Engineer: The target is the protein with UniProt accession B1L550: MRLPEELLERARDIHSEAPSHRIKLDRVGSFGLKVPVEFKGFLLLAEADVWVSLPEGRRGVDLSRQVEAIYELSNPPKDPFSLCREAAISLLEKLNYADSSGVSIRFDAPLQDGESLKYYGVEISSIASDEIINKIRVEILGMTACPCTAELIRAYKSSEIAATHTQRSLGILEVSTKAEHPDPDKLASIIERAMSSPLRTYTKRPDEGGLVIRSLSNARLAEDVVREMIHLFLEEFGHLPEDTHILAAVRSMESVHMHDIYAERSFSLDEIRKEISSH

The starting minibinder is: SEEEAERLADEFRELAERLGYDEIEVTREGNRFTVEAERNGVRVRITVTRDGEEIRVTVEIEKDGKRIRFLYTFTSPEKLEKILKEIERIIRLFLEEE

The two are predicted to dock like this:
């Protein structure tokens, strides 16, 4: 059932009124939207949030215009990074009372794994005002092997037994920059290369054995995984603006403990370069 | 090279022409090339620089006294076509909105 259009002339425009309490709001929006995106030839279902700032003199936001803006840009489905940046700018242009706008998009990204696929988590955002700030968070599982236990077992049997505990570890890279979003596959590759071994969707017994041997040969403390992630990030993305902020972290689900191990470092490019060059 | 940055600036001149701009100014200041144009109250300024192997593209758009500035950085020419299309779509948002 559709109500008559002429009712719009008799109804108050609640959104354009002044509020009883003149308090500005930082984020007013529509969260949990389902949007189609195209990534590396795959059509993916993503989840999006959209918002704008609201000045103290305006009672409400035109929420249907927010949703319309991102859906118009998502048809036909396109690259989620372009969609994120374009939608943030479009919101700010269309809702001219706002000082800022924001868009976030979350999806699972496919990654080639032999003859099959595996997936890693991506969340991107763009915050627009007189400039745009782009953020990307990548999360991917890998395998870590404990070097302390490996050394202890080696000493016990003088290489008759090559063993240590291995576990799944979640690697995290988060980048906030004024430049366009970094390539998520490169971020995922950095994380995987920093770990003892990548995880596979499927292996046969000879390949599984090789994977275990590789992880034992690359045993690393969680702390050193984070350090390696930072080293590899700087090699690949040192060209980003100096005020780019990075968080590198690992959460290791240690197979011999009831709890997880966590290591983290956050820094700006300017900060970390000064730190490294002082040694 | 400076020649590569100049060729890129020509790509942005052509982009402005496709968007209907007809008074397009390209200027050089050292290793920096700037493309400026205005149409229907929408002013654009696109700055291209080369710093070593990295190329930086800064876009400023101004309409109705409001300004937004955004940046692209890349070392690979494969990204250029995608960046050009994205910038063109963004500027069109400002030109076509009422």
């Amino acid at each position: 059932m559709r109500l008559p259009e002429e009712l719009l002339e008799r109804a108050r425009d609640i959104h354009s009124e002044a509020p009883s309490h003149r308090i500005k709001l930082d984020r007013v929006g529509s969260f949990g939207l389902k949007v189609p995106v195209e990534f590396k030839g795959f059509l993916l279902l993503a989840e999006a949030d959209v918002w704008v700032s609201l000045p103290e003199g305006r009672r409400g936001v035109d929420l249907s215009r927010q949703v319309e803006a991102i859906y118009e840009l998502s048809n036909p489905p396109k690259d989620p990074f372009s969609l994120c940046r374009e939608a943030a700018i479009s919101l700010l242009e269309k809702l001219n009372y706002a000082d800022s706008s924001g868009v976030s998009i979350r999806f699972d990204a496919p990654l080639q794994d032999g003859e099959s696929l595996k997936y890693y988590g991506v969340e991107i955002s763009s915050i627009a005002s007189d400039e745009i700030i782009n953020k990307i968070r990548v999360e991917i599982l890998g395998m870590t092997a404990c070097p302390c236990t490996a050394e202890l077992i080696r000493a016990y049997k003088s290489s008759e037994i090559a063993a240590t505990h291995t576990q799944r570890s979640l690697g995290i890279l988060e980048v906030s920059t004024k430049a366009e979003h970094p390539d998520p596959d490169k971020l995922a590759s950095i994380i995987e290369r920093a770990m003892s071994s990548p995880l596979r969707t499927y292996t046969k017994r000879p390949d599984e054995g090789g994977l275990v041997i590789r992880s034992l040969s690359n045993a690393r403390l969680a702390e050193d995984v984070v350090r390696e992630m930072i080293h590899l990030f700087l090699e690949e993305f040192g060209h980003l603006p100096e005020d780019t902020h990075i968080l590198a972290a690992v959460r290791s689900m240690e197979s011999v403990h009831m709890h997880d191990i966590y290591a983290e470092r956050s820094f700006s490019l300017d900060e970390i370069r000064k730190e490294i060059s002082s040694h | 090279s400076e020649e590569e940055a100049e060729r890129l600036a020509d790509e942005f001149r052509e982009l402005a022409e496709r968007l209907g701009y007809d008074e397009i100014e390209v200027t050089r200041e050292g290793n920096r090339f700037t493309v400026e144009a205005e149409r229907n109250g929408v002013r654009v300024r696109i700055t291209v620089t080369r710093d070593g192997e990295e190329i930086r593209v800064t876009v400023e758009i101004e309409k109705d006294g409001k300004r937004i500035r955004f940046l692209y950085t890349f070392t690979s020419p494969e990204k250029l076509e995608k960046i050009l299309k994205e910038i063109e779509r963004i500027i069109r948002l400002f030109l076509e909105e009422e």

Analyst: All structures and binding outcomes here are computed predictions, with no experiment behind them.

Engineer: The first candidate makes E2->P in the binder's helix 1, away from the target, plus L71->E and T73->R in strand 5. L71 rests against target K178 and A179, and both strand residues make backbone hydrogen bonds with target E180. Is it predicted to outperform the starting baseline?

Analyst: No, predicted performance is on par, so the baseline stays. E71 keeps the leucine's contacts, while R73 also reaches target P241 and the H239 backbone. The E180 bonds persist, probably because backbone bonding tolerates different side chains.

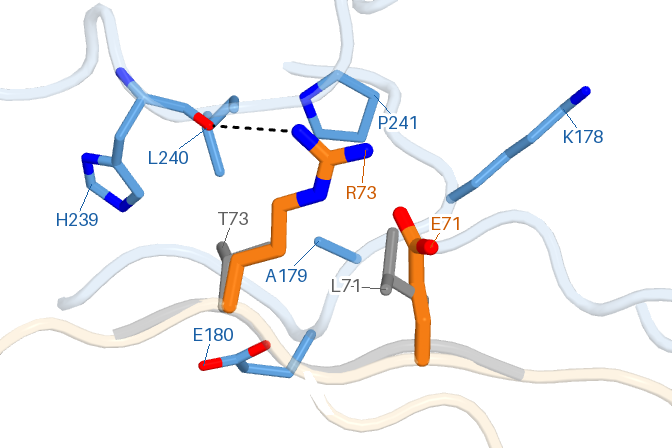
Binder L71->E and T73->R near target K178, A179, E180 and H239, with old side chains gray, new ones orange and target residues blue. The close-ups each come from a single predicted structure, whose polar contacts are dashed; the text goes by what most predictions agree on, which may be fewer bonds.

Engineer: Next, L71->E and T73->R come with K79->Y in helix 2, where the lysine grazes target E180. A help, a hindrance, or neither?

Analyst: A slight predicted hindrance, so it is dropped. Y79 only brushes target D183, E71 loses target K178, and binder E54 loses target H239. The tyrosine seems to add little in return.

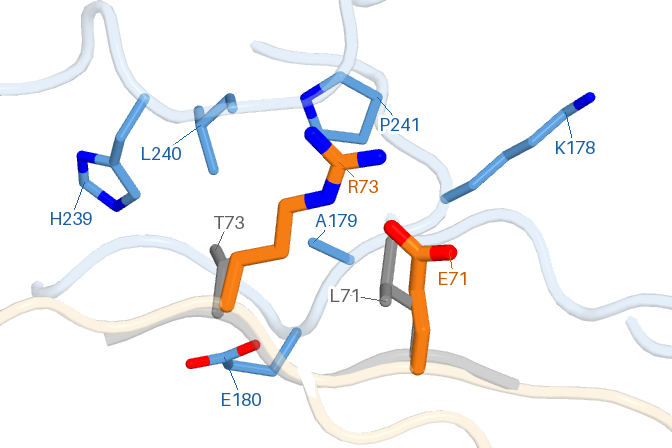
Binder L71->E and T73->R beside target A179, E180 and P241.

Engineer: Does that strand pair improve modelled binding alongside F12->L, at a helix 1 position with no lasting target contact?

Analyst: No, modelled binding stays about the same, and the baseline stands. L12 remains off the interface. E71 keeps only its backbone bond, while R73 meets target A179, E180, H239 and P241, so gains and losses may cancel.

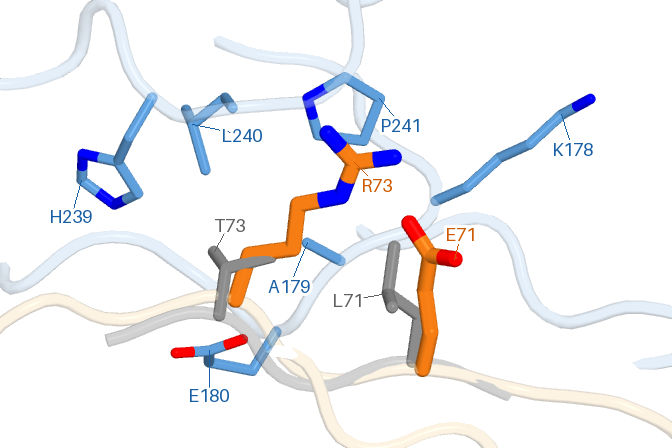
Binder L71->E and T73->R with target E180, H239 and P241.

Engineer: Should I expect L71->E and T73->R alone to leave binding intact, or change it?

Analyst: Expect it intact, with nothing carried forward. E71 only skims the target, and R73 again reaches target H239 and P241. Across these candidates, the pair's extra arginine contacts bring no net benefit.

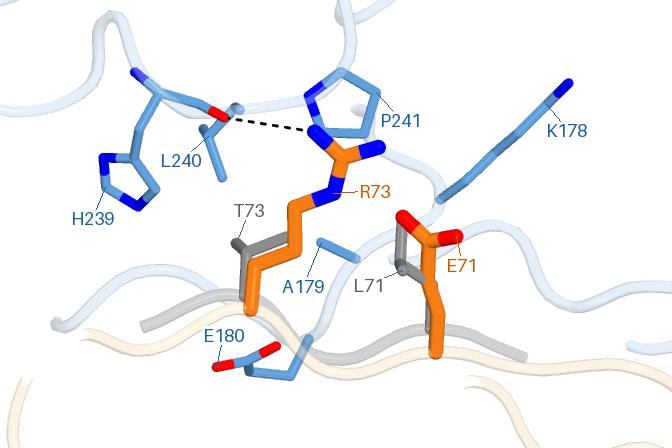
Binder L71->E and T73->R facing target K178 to E180 and H239 to P241.

Engineer: Take R69->H and Y72->R, also in strand 5. R69 pairs its backbone with target D130 and I132, and Y72 lies against target E180. Does this candidate hold on more tightly?

Analyst: Seemingly not; its predicted grip is far looser, and it is discarded. It finds no reliable placement on the target. The replacements may disturb the strand pairing, but neither can be blamed individually.

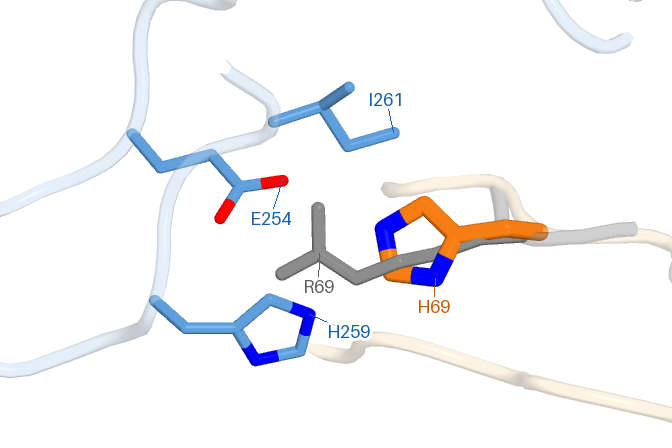
Binder R69->H near target E254, H259 and I261, with the baseline overlaid on the candidate's pose.

Engineer: A5->L in helix 1 and V44->I in strand 3, both off the interface, come with K66->R and T73->V in strand 5. K66 hydrogen-bonds to the target N96 backbone, and T73 has its backbone bond to target E180. Does this outperform the baseline?

Analyst: Yes, it is predicted to, and it becomes the baseline. R66 bonds to the backbones of target L92, N96 and A98 and leans on L92. V73 keeps the E180 bond and meets target A179. Arginine's broad head of hydrogen-bond donors plausibly suits clustered backbone carbonyls, and valine favors strands, though no replacement is isolated.

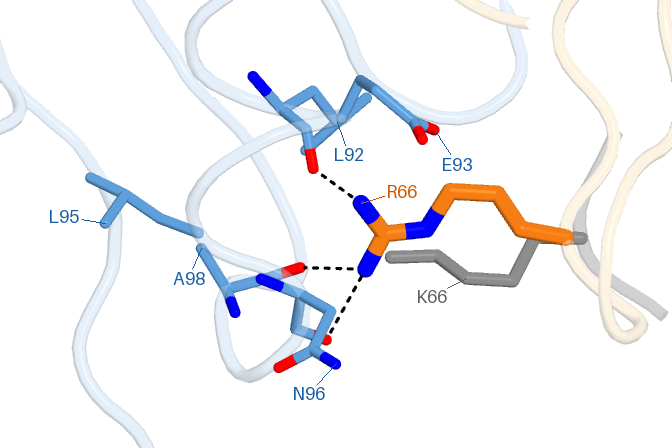
Binder K66->R beside target L92, N96 and A98.

Engineer: What is your verdict on T27->V in strand 1 with T34->I in strand 2? Neither threonine steadily touches the target.

Analyst: A large predicted hindrance, so both threonines stay. The new contacts are unknown, leaving the loss unexplained.

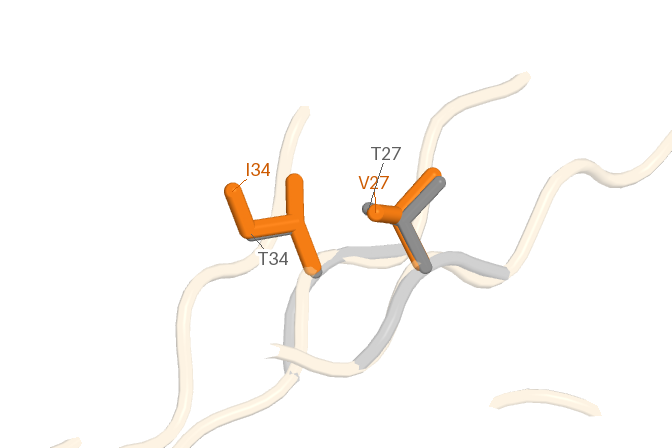
Binder T27->V and T34->I, with the baseline overlaid on the candidate's pose and no target residue near enough to draw.

Engineer: Do R50->V in strand 3, L71->M and the terminal E98->R improve binding? Of the old residues, only L71 engages the target, at K178, A179 and E180.

Analyst: Yes, predicted binding rises slightly, making this the baseline. M71 keeps those contacts and V50 makes none. R98 forms a salt bridge and a hydrogen bond with target E93 and touches target N96. Reversing the charge near that glutamate may help, but the credit cannot be separated.

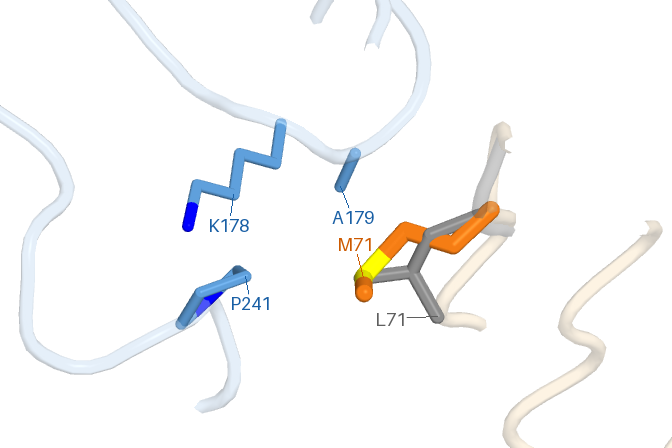
Binder L71->M beside target K178, A179 and P241.

Engineer: Now S76->D in a loop, with K85->E and L93->M in helix 2. Only L93 has a steady partner, target S90. Should I expect binding to change?

Analyst: Expect it to remain much the same, so the baseline holds. The longer M93 spans target L73, E86 and S90. Binder R69 and R98 gain salt bridges, but binder K82 loses its bridge to target D79, so the shifts may offset each other.

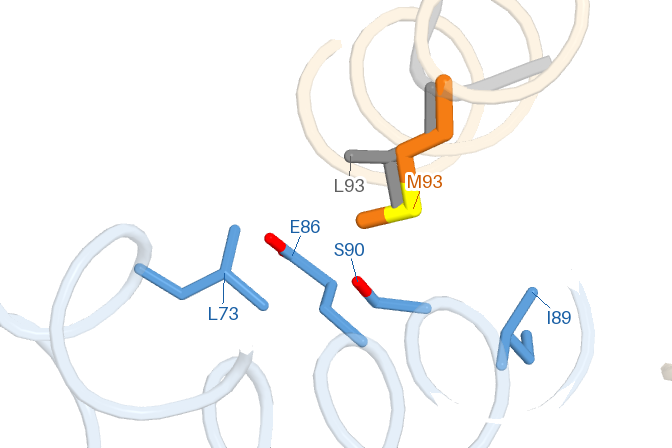
Binder L93->M among target L73, E86, I89 and S90.

Engineer: Does the binder hold tighter when L93->M accompanies I83->Y? I83 sits in helix 2 without a regular target partner.

Analyst: Seemingly not; the modelled grip weakens greatly, and the pair is set aside. No dependable bound arrangement emerges. The bulky tyrosine might crowd the binder's own packing in this sequence, but contacts cannot confirm that.

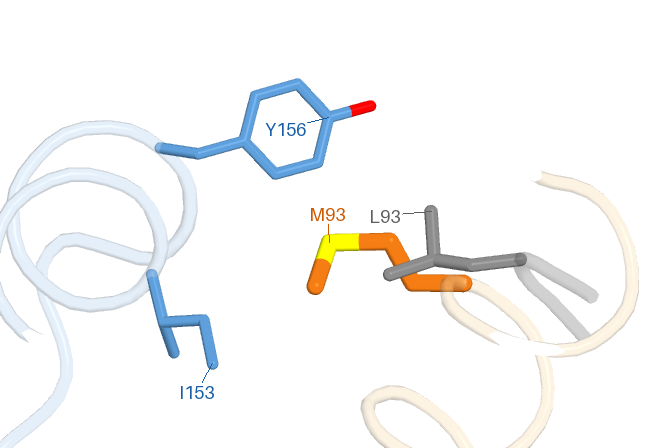
Binder L93->M near target I153 and Y156, with the baseline overlaid on the candidate's pose.

Engineer: Suppose I83->Y comes instead with V57->I in strand 4 and T75->V in a loop, all positions lacking steady target contact. Does that beat the baseline?

Analyst: No, it is predicted to be level and is not kept. Y83 lies against target E180, while I57 and V75 stay clear. Tyrosine can evidently fit here in some settings.

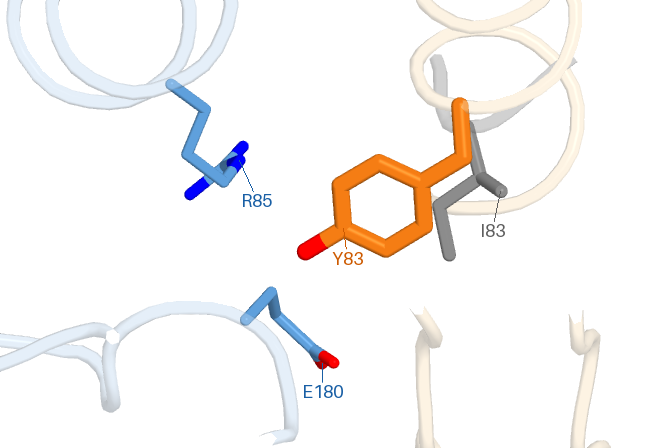
Binder I83->Y beside target R85 and E180.

Engineer: How about F12->I, F74->I and L93->M: help, hindrance, or neither? F12 is off the interface, F74 in strand 5 brushes target E180, and L93 touches target S90.

Analyst: A severe predicted hindrance, with no trustworthy placement, so the baseline stays. Removing two aromatic rings together may hollow out the binder's core, although that is only an inference.

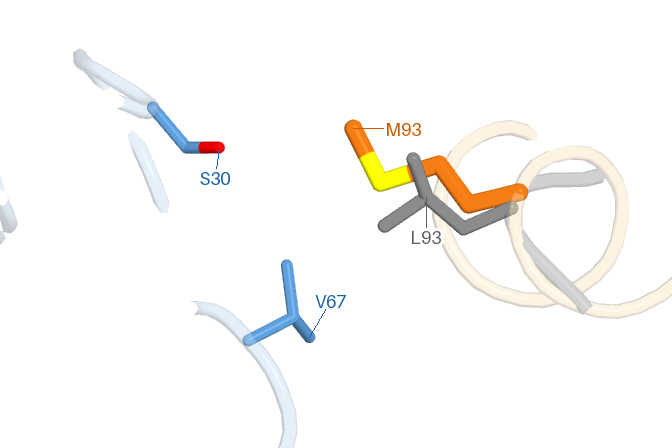
Binder L93->M near target S30 and V67, with the baseline overlaid on the candidate's pose.

Engineer: Does L93->M by itself make binding better?

Analyst: No, computed binding stays about the same, and it is not adopted. M93 again adds target L73 and E86 to the S90 contact. Its flexible chain appears to fit, but the wider reach alone is not enough.

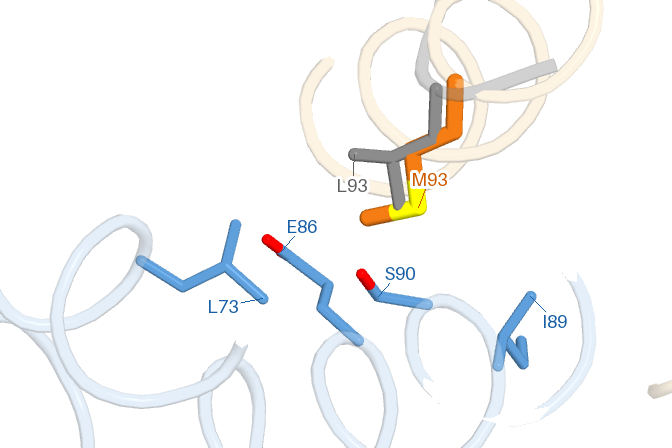
Binder L93->M facing target L73, E86, I89 and S90.

Engineer: Consider F74->I, I83->Y, K85->E and L93->M together. In the baseline, F74 grazes target E180, L93 meets target S90, and the others have no steady partner. Should I expect binding intact, or changed?

Analyst: Changed for the better in the prediction, and this becomes the baseline. Y83 settles against target E180, M93 covers target L73, E86 and S90, and I74 and E85 make no lasting contact. Binder R69 gains a salt bridge to target E131, though M71 loses its backbone bond to target E180. Perhaps the smaller I74 makes room for Y83, but the tyrosine is also tolerated with F74 in one candidate, and E85 may contribute.

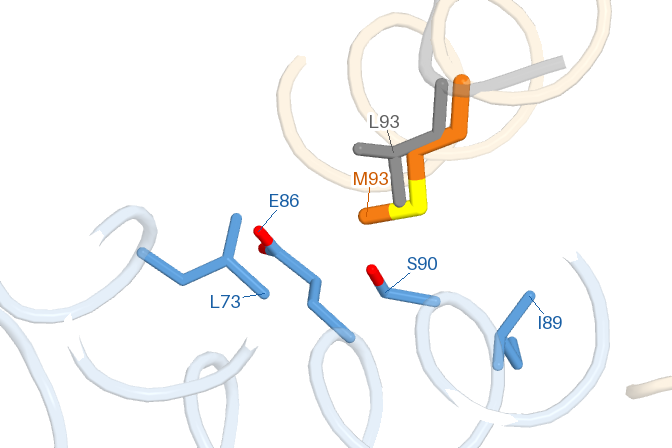
Binder L93->M alongside target L73, E86, I89 and S90.

Engineer: Is the hold tighter with Y72->H, K82->E and M93->V? Y72 touches target E180, K82 in helix 2 bridges to target D79, and M93 spans target L73, E86 and S90.

Analyst: Seemingly not; the predicted grip loosens sharply, so the baseline stands. H72 only skims target R85 and E180, E82 loses the salt bridge, and V93 touches target S90 and E93 but misses L73 and E86. Smaller side chains and an acid near target D79 are plausible causes, in unknown shares.

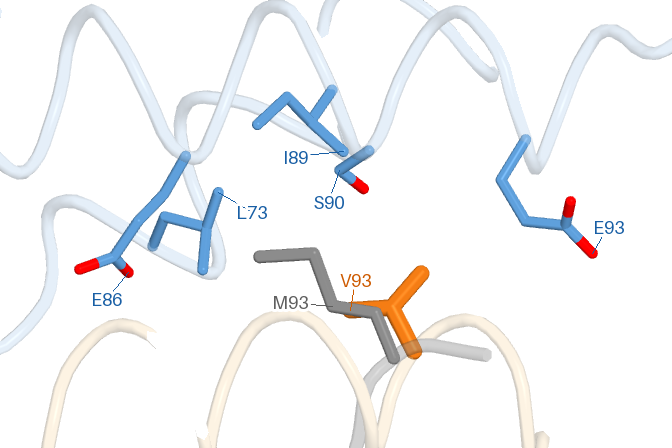
Binder M93->V near target L73, E86, S90 and E93.

Engineer: Which design comes out best overall?

Analyst: The one that adds F74->I, I83->Y, K85->E and L93->M to the earlier A5->L, V44->I, K66->R, T73->V, R50->V, L71->M and E98->R. It is predicted to bind far better than the start, with a confidently modelled interface. Its sequence is: SEEELERLADEFRELAERLGYDEIEVTREGNRFTVEAERNGVRIRITVTVDGEEIRVTVEIEKDGRRIRFMYVITSPEKLEKYLEEIERIIRMFLEER

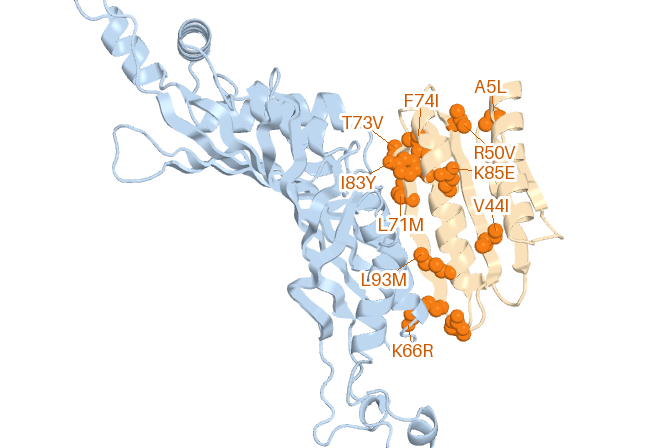
The whole final complex, with the target pale blue, the binder pale orange and side chains that differ from the start as orange spheres.

Engineer: What does this target want from a binder?

Analyst: The predictions favor an interface carried by strand 5 and helix 2. The strand supplies backbone bonds from position 69 to target D130 and I132, and from 73 to target E180. Its favored side chains are arginine at 66 for the target backbone around N96, hydrophobic residues at 68 and 70 for target I89, methionine or leucine at 71, tyrosine at 72 and valine at 73.

On the helix, they favor hydrophobic residues at 90, 93 and 94 over target E86, I89 and S90. Salt bridges flank these, from binder K82, E86 and R89 to target D79, R85 and E86 respectively, and from strand 4's K63 to target E93. Binder Y83 suits target E180 only with compatible replacements elsewhere.

The predictions disfavor the combinations that replace binder Y72, reverse K82's charge while shortening residue 93, remove both F12 and F74, or introduce Y83 with only M93. They also warn against making T27 and T34 hydrophobic together, since even positions without target contacts can matter.